A surface crowded with arginines poses a chemical problem for a binder. Each arginine ends in a positive charge that is costly to take out of water, yet carries it on a flexible, largely nonpolar stem. The target here, a helix-turn-helix transcriptional regulator from Streptomycetaceae, presented such a site, with arginines and a lysine set among valines and glutamines, mostly on helices.

Target sequence: MTSYDGARARTLRLEARIGIEDLATAAGVSPNTVRSAESGHHQPRPRVADAIARALGVDLSELTPLKTVLTLRDARCRLGLSQAEMAARIGVVRQMVSQVERGVSGVRSPRTWAAAYGLTATQWAGAQKASRDLVRQKVAAQAHRRREQHLRGDST

The starting design, a 63-residue minibinder: EGYLSDDEAMDLAKEIFAYFAGQEEEVFEEFKEDMKEKGYDPDDFDLDSDEYFEFKIKKYLNR

Here is the predicted structure of the unmutated complex.
Amino acid sequence: MTSYDGARARTLRLEARIGIEDLATAAGVSPNTVRSAESGHHQPRPRVADAIARALGVDLSELTPLKTVLTLRDARCRLGLSQAEMAARIGVVRQMVSQVERGVSGVRSPRTWAAAYGLTATQWAGAQKASRDLVRQKVAAQAHRRREQHLRGDST
Amino acid sequence: EGYLSDDEAMDLAKEIFAYFAGQEEEVFEEFKEDMKEKGYDPDDFDLDSDEYFEFKIKKYLNR
């Protein structure tokens, strides 16, 4: 599940007749960073997504279209903010943003946090749930991989 | 089979954050070396990367 549309970014780059190396230079990133962002295998960091959008001359929202289900990280990334920048906006430490985005911690001021993320209260609640669901999925995937390794007879 | 309840997943996430508290810089550098060995550019990742979180889950489960 991703918010950055690498295929759209590639289309825009090709329409502008910009090579990967030239786009990387304009965005201040490595060419491999551009390739990874366009491939869809990794989500670029928010600052990278913003830099690529600026270098392409488009609004970041064109590269981060709305999804049916958004996590808190998705909402922050659509604003082009790092966790540190979001933390500064809210007045907390980065680790608190990280804990909240992974569902480890709740918040005392949900309206303040929702506003900082550009979300209504309903959208905040939904994004919070999606973020917890993603944590569950990732933990289950790692437990499954560990079990598969054991079943292959690698019992060290 | 590998399914965890919502409460169990939250408890595990809390355990992971507590376990790595105070050592995150060291663990993140270890993660970046792992990514470099796999052919990725380590500068493509930061502390909020899903790949880093998955690395921490794996490391914790294998501790």
């Amino acid at each position: 599940m991703t918010s950055y549309d690498g295929a759209r970014a590639r289309t825009l780059r090709l329409e502008a007749r910009i090579g990967i190396e030239d786009l990387a230079t304009a965005a201040g990133v490595s060419p491999n960073t551009v390739r990874s962002a366009e491939s869809g295998h990794h989500q670029p960091r928010p600052r990278v997504a913003d830099a690529i959008a600026r270098a392409l001359g488009v609004d970041l929202s064109e590269l981060t279209p709305l999804k049916t289900v958004l996590t808190l990280r998705d909402a922050r990334c659509r604003l082009g903010l790092s966790q540190a920048e979001m933390a500064a906006r809210i007045g907390v430490v980065r680790q608190m943003v990280s804990q909240v985005e992974r569902g480890v911690s709740g918040v005392r001021s949900p309206r303040t946090w929702a506003a900082a993320y550009g979300l209504t209260a309903t959208q905040w609640a939904g994004a919070q749930k999606a973020s917890r669901d993603l944590v569950r999925q990732k933990v289950a995937a790692q437990a499954h991989r560990r079990r598969e390794q054991h079943l292959r007879g690698d019992s060290t | 089979e590998g399914y965890l309840s919502d409460d169990e997943a939250m408890d595990l996430a809390k355990e992971i954050f507590a376990y790595f508290a105070g050592q995150e810089e060291e663990v993140f550098e270890e993660f970046k070396e792992d990514m470099k060995e796999k052919g990725y550019d380590p500068d493509d990742f930061d502390l909020d990367s899903d790949e880093y979180f998955e690395f921490k889950i794996k490391k914790y489960l294998n501790r």

Every structure and every effect on binding described here came from computation rather than experiment. In each round, mutations were made to the binder, always starting from the best design so far.

## Round 1: E1S and E54D

Together, E1S and E54D were predicted to improve binding. The binder's Glu1 had formed a salt bridge with target Arg147, whereas Ser1 found no lasting partner. On binder helix 3, the shorter Asp54 kept the packing and salt bridge with target Lys138 and added a backbone hydrogen bond to Gln142. Binder Lys58 also bonded to that glutamine, and binder Tyr3 settled against target His144. The shorter acid may have seated the helix better, though neither mutation was tested alone. Both were carried forward.

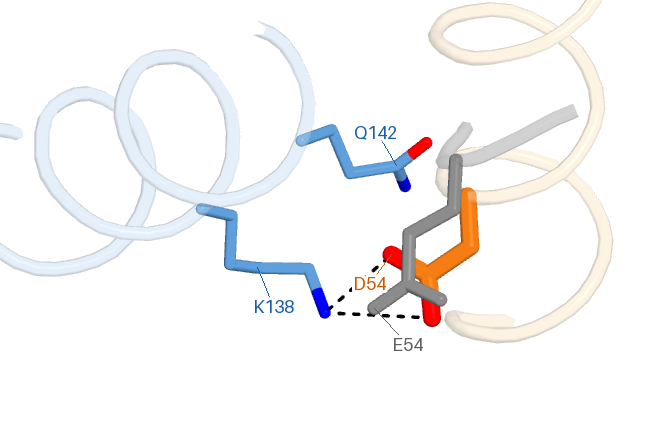
E54D beside target Lys138 and Gln142, with the old side chain gray, the new one orange and target residues blue. The close-ups each come from a single predicted structure, whose polar contacts are dashed; a bond that most other predictions lack is treated as absent in the text.

## Round 2: D6E, F17D and E51D

The D6E, F17D, E51D variant was modelled as a worse binder than the best design so far. On helix 1, binder Phe17 had lain against a target patch including Arg102 and Val104, and aspartate exchanged that packing for a salt bridge to the arginine. Binder Glu6 lost the salt bridge to target Arg136 and approached the like charge of target Asp133, while binder Asp51 only grazed target His42. The new ion pair apparently could not repay these losses.

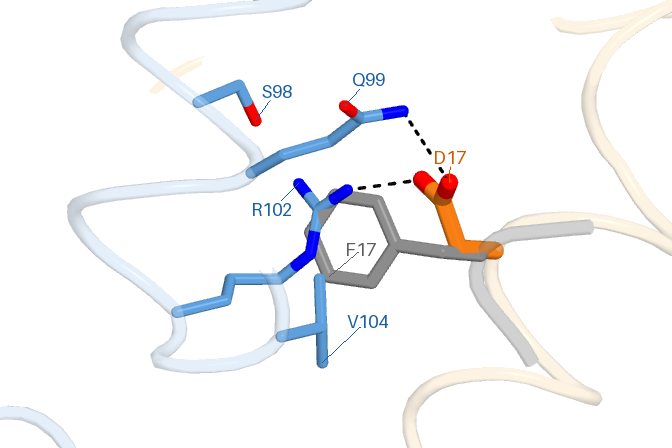
F17D with target Ser98, Gln99, Arg102 and Val104.

## Round 3: L47E, D48P and E51Y

When the binder took on L47E, D48P and E51Y, its predicted engagement was severely impaired. The variant could not be placed reliably, leaving only the old contacts as evidence. Binder Leu47 and Glu51 had rested on target Arg94 and His42, respectively. In the loop before helix 3, binder Asp48 had paired with target Arg76 and made backbone hydrogen bonds to Arg73 and Arg102. Proline, with no charge or backbone NH, was a plausible disruptor.

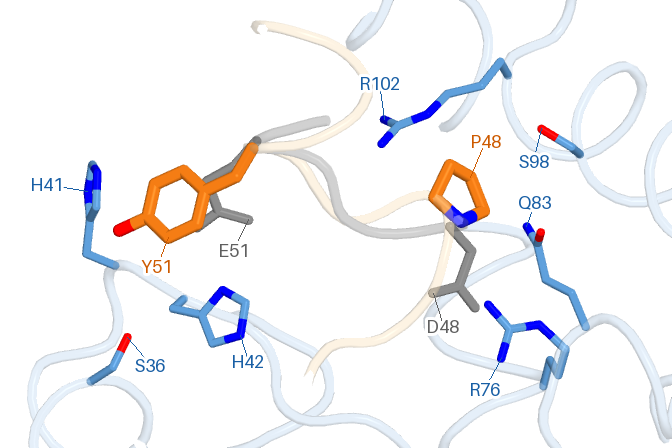
D48P and E51Y with target residues including His42, Arg76, Gln83 and Arg102.

## Round 4: D44L, S49E and E51D

The D44L, S49E, E51D variant was expected to bind far less strongly. No dependable complex emerged. In the binder's loop, Asp44 had hydrogen-bonded to target Thr33, which a leucine side chain cannot do, and binder Ser49 had sat at the fringe of target Arg73 and Arg102. Shortening binder Glu51 also put its contact with target His42 at risk. These effects could not be separated.

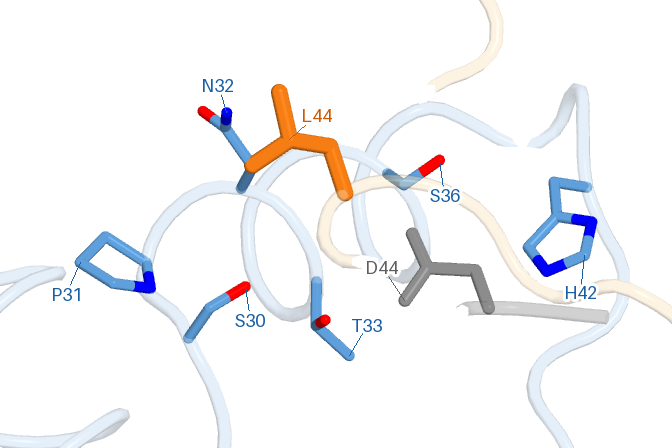
D44L, overlaid on the earlier design's pose, near target Ser30, Thr33 and His42.

## Round 5: F45Q, D50Q and L61D

With F45Q, D50Q and L61D in place, the binder was predicted to bind much worse. Its position on the target became uncertain. The mutations removed a loop phenylalanine that had touched target His42, neutralized an aspartate paired with target Arg73 and Arg102, and put a charge where binder Leu61 had nestled against target Gln142, Ala143 and Arg146. Lost packing and lost charge pairing could both have contributed.

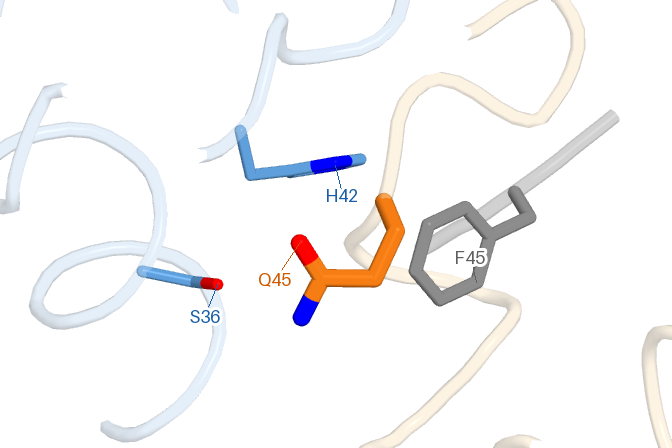
F45Q, overlaid on the earlier design's pose, with target Ser36 and His42.

## Round 6: A13L, S49N and D54E

The computed effect of A13L, S49N and D54E on binding was negative. On helix 1, binder Leu13 pressed against target Val135 and Val139, which alanine had hardly reached, while binder Asn49 stayed peripheral. Binder Glu54 kept the salt bridge to target Lys138 but lost the packing there and the bond to Gln142, and binder Lys14 left target Val104. The added nonpolar contact seemingly did not offset a poorer fit elsewhere.

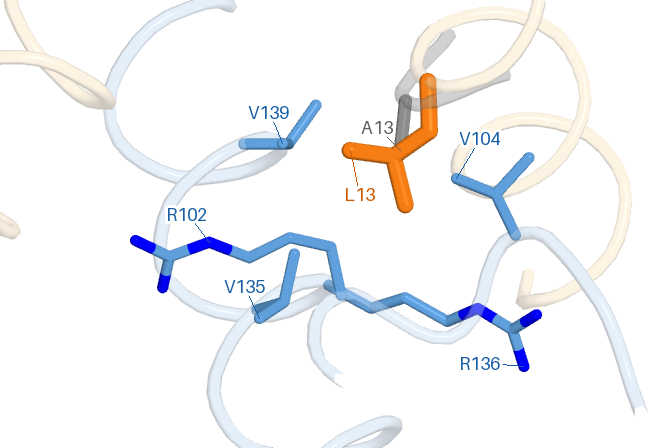
A13L with target Arg102, Val104, Val135, Arg136 and Val139.

## Round 7: D6E, D44P and E51D

D6E, D44P and E51D weakened predicted binding. Binder Pro44 traded contacts with target Thr33 and His42 for a hydrogen bond between its backbone and that of target Arg45, and binder Asp51 bonded to the histidine. Binder Glu6, however, lost both packing and salt bridge at target Arg136. As in round 2, the longer acid seemed poorly placed, but E51D accompanied it both times, so the cause remained open.

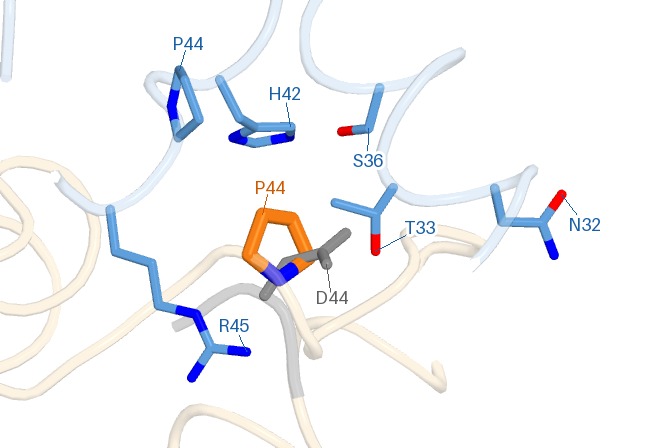
D44P with target residues including Thr33, His42 and Arg45.

## Round 8: F53L

The F53L variant looked, by prediction, like a better binder than the best design so far. On helix 3, binder Leu53 stayed against target Arg102 and Lys138 but gave up the ring's contact with Val135. In the binder's neighbouring loop, Ser49 gained a backbone hydrogen bond to target Arg102, and binder Asp48 packed against target Arg73, although it also neared the target's acidic Glu101. The smaller side chain may have let the loop settle closer. F53L was carried forward.

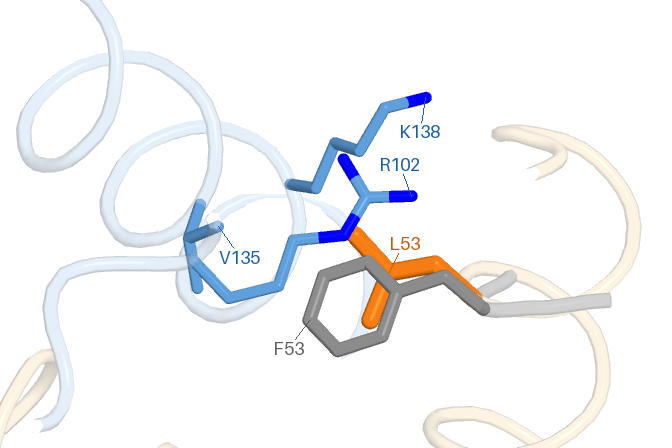
F53L with target Arg102, Val135 and Lys138.

## Round 9: S49E

Once the binder carried S49E, its modelled engagement was greatly impaired. Binder Ser49 had made a backbone hydrogen bond to target Arg102, and with glutamate no trustworthy arrangement was found. An acid beside arginines might seem attractive, but this loop position probably lacked the room or geometry for a long, charged side chain.

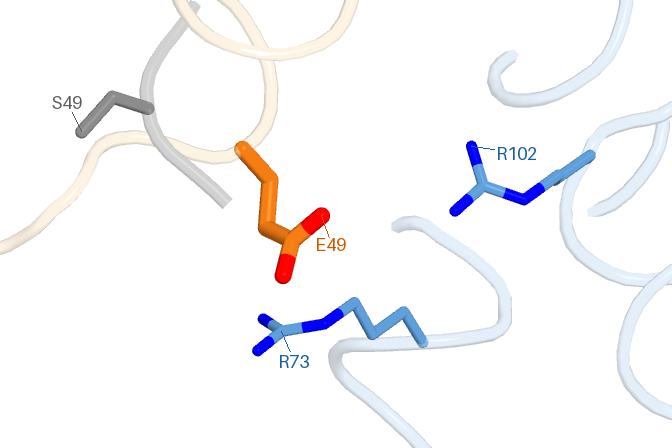
S49E with target Arg73 and Arg102.

## Round 10: I57V

The I57V variant was predicted to bind far less strongly. On helix 3, binder Ile57 had contacted target Lys138, Val139 and Gln142. Valine, smaller by one carbon, kept the latter two but no longer reached the lysine. So large a penalty for so small a change suggested that this space needed to be filled closely.

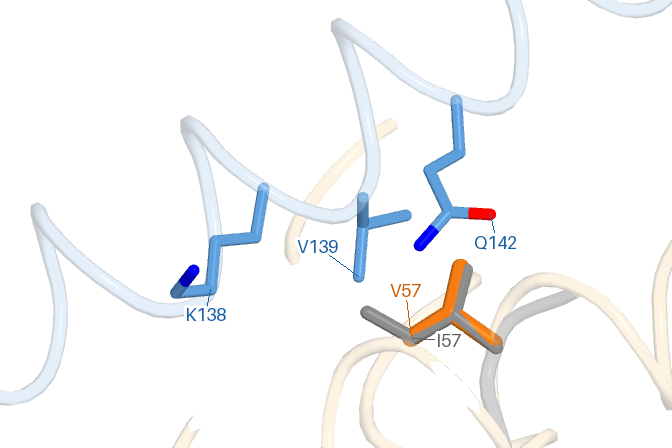
I57V with target Lys138, Val139 and Gln142.

## Round 11: S1Y and I57S

With S1Y and I57S in place, the binder was expected to bind much worse. No reliable binding geometry remained. Binder Ser1 had only brushed target Arg147, whereas binder Ile57 had been lodged against target Lys138, Val139 and Gln142. Putting a small polar group in that space seemed the likelier cause, though this round alone could not establish it.

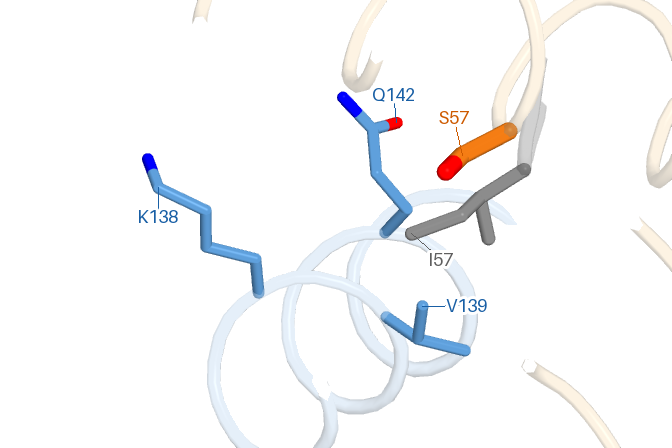
I57S with target Lys138, Val139 and Gln142.

## Round 12: I57S

The predicted effect of I57S alone on binding was strongly negative. Again the binder could not be positioned with confidence, so the tyrosine had not been needed for the previous loss. Serine offered target Lys138 and Val139 even less nonpolar surface than valine had, supporting the inference that binder position 57 needed isoleucine's bulk.

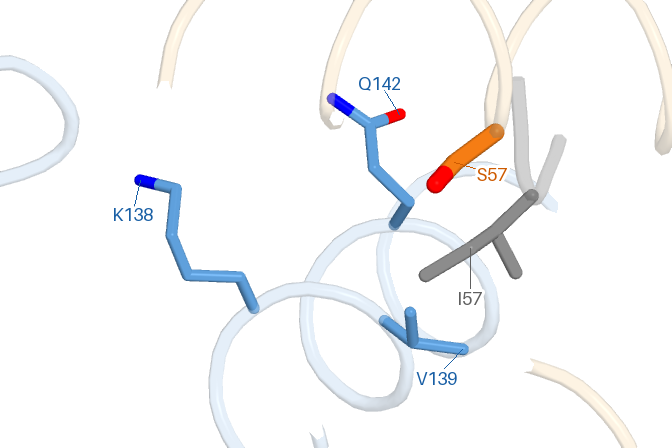
I57S facing target Lys138, Val139 and Gln142.

## Round 13: D41L and D48N

D41L and D48N sharply weakened computed binding. The structure of the complex was left uncertain. In the loop, binder Asp41 had scarcely met target Ser30 and Thr33, but binder Asp48 had formed salt bridges with target Arg73 and Arg76. Asparagine has nearly the same shape without the charge, so losing those bridges was a reasonable explanation, although D41L might also have disturbed the loop.

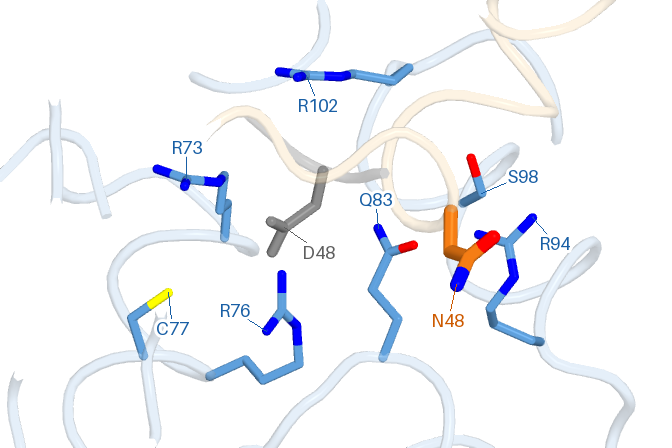
D48N, overlaid on the earlier design's pose, with target residues including Arg73, Arg76, Gln83 and Arg102.

## Round 14: L12V, D48S and L61W

The L12V, D48S, L61W variant was modelled as a far worse binder than the best design so far. It had no well-defined placement. Serine again removed the charge at binder position 48, valine shortened a helix 1 side chain that had reached target Val139, and tryptophan may have crowded target Gln142, Ala143 and Arg146. Any of the three could have mattered.

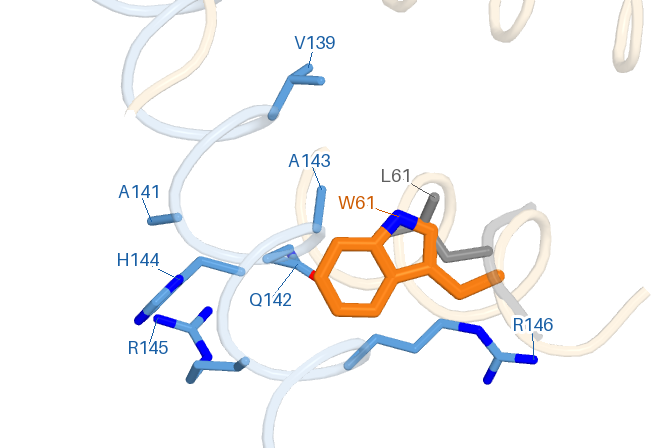
L61W, overlaid on the earlier design's pose, with target residues including Gln142, Ala143 and Arg146.

## Round 15: K14W

When the binder took on K14W, its predicted engagement was badly impaired. On helix 1, binder Lys14 had leaned on target Val104, presumably through its hydrocarbon stem. Tryptophan hardly touched that valine, and binder Asp54 also lost its packing against target Lys138. The rigid ring perhaps could not follow the flexible lysine's path, but these modest changes did not fully explain the size of the loss.

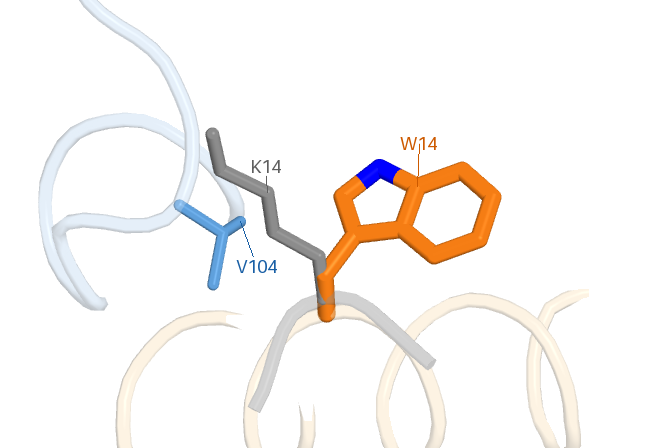
K14W with target Val104.

## Round 16: D54E and N62S

The D54E, N62S variant was expected to bind less strongly. Binder Glu54 still paired with target Lys138 but, as in round 6, lacked the backbone hydrogen bond to Gln142, and binder Leu53 came away from the lysine. Near the end of helix 3, binder Ser62 lost the hydrogen bond that asparagine had made to target Arg146. Either mutation could have loosened the helix's hold.

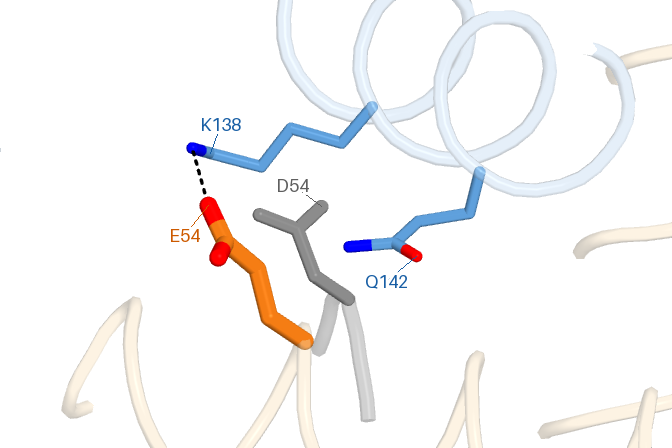
D54E with target Lys138 and Gln142.

## Round 17: G2D, F17M and Y52L

With G2D, F17M and Y52L in place, the binder was predicted to bind better. Binder Met17 lost contact with target Gln99 but, unlike the aspartate of round 2, preserved packing against Arg102 and Val104, as suited a flexible nonpolar chain. The binder's Asp2, near the N-terminus, and Leu52, on helix 3, had no persistent target partners. The contacts did not explain the gain, and all three mutations were carried forward together.

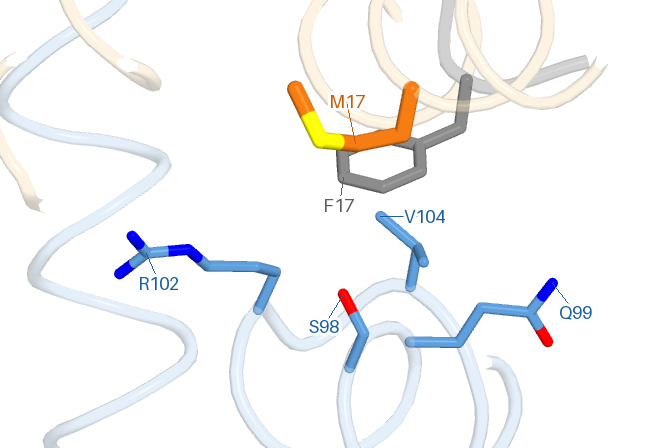
F17M with target Ser98, Gln99, Arg102 and Val104.

## Round 18: A13L, K38Q and D54Y

The computed effect of A13L, K38Q and D54Y on binding was strongly negative. No credible complex was obtained. Tyrosine removed the acid that had paired with target Lys138, and leucine added bulk facing the target's valines. Binder Lys38, on helix 2, had made no stable target contact, so the other two mutations were the more obvious suspects.

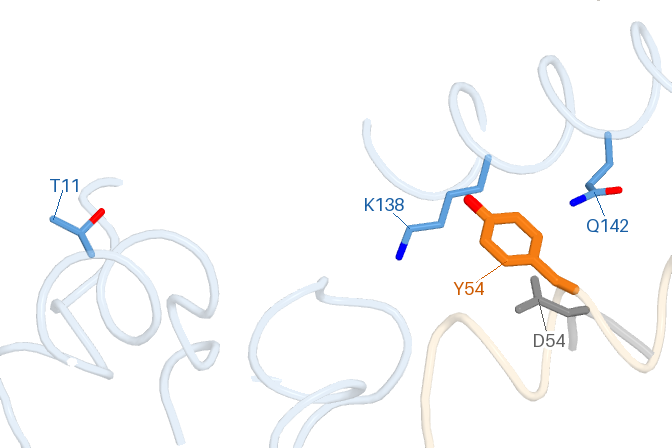
D54Y with target Thr11, Lys138 and Gln142.

## Round 19: A13M

A13M greatly weakened predicted binding. Binder Met13 packed against target Val104, Val135 and Val139, which alanine had only skimmed, and the binder's Met10 and Met17 gained contacts with target Val135 and Gln99, respectively. These additions did not account for the loss. One inference, consistent with both A13L variants, was that extra bulk here strained the fit of helix 1.

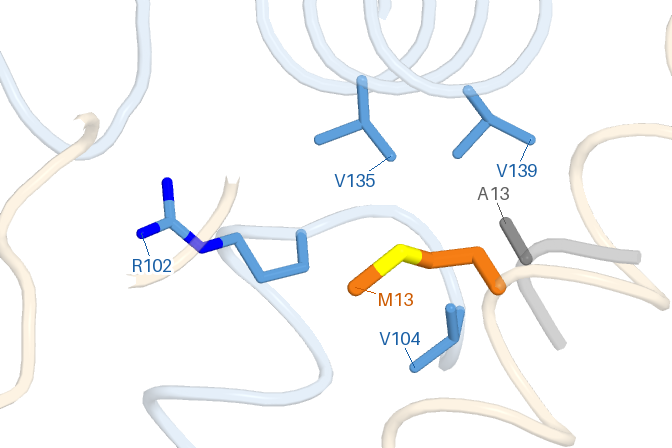
A13M with target Arg102, Val104, Val135 and Val139.

## The resulting design and its interface

The overall best was the design from round 17, which carried E1S, G2D, F17M, Y52L, F53L and E54D and was predicted to bind far better than the start.

Final sequence: SDYLSDDEAMDLAKEIMAYFAGQEEEVFEEFKEDMKEKGYDPDDFDLDSDELLDFKIKKYLNR

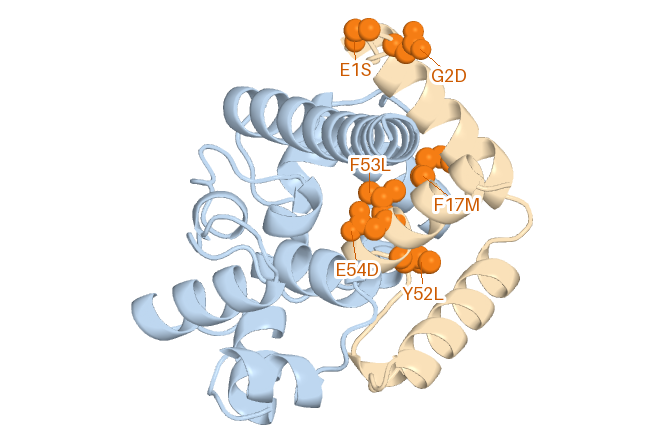
The final complex, with the target pale blue, the binder pale orange and side chains that differ from the start as orange spheres.

The predictions favored a binder that met the target's positive charges with precisely placed acids. The binder's Asp48 paired with target Arg73 and Arg76, its Asp50 with target Arg102, its Glu24 with target Arg94, and its Asp54 with target Lys138. Designs with aspartate at binder positions 6 and 54 outranked those with glutamate, though always alongside other mutations.

Around those charges, the predictions favored aliphatic packing of a suitable size: isoleucine at binder position 57, leucine over phenylalanine at 53, and lysine over tryptophan at 14. Combined mutations also pointed, less directly, to a nonpolar side chain at 17 and leucine at 61. The changes to avoid were shrinking Ile57, enlarging Ala13, putting glutamate at 49 and, probably, removing the charge at 48. In these models the target favored charges and nonpolar groups that fitted their positions, and simply adding more of either was no assurance of a gain.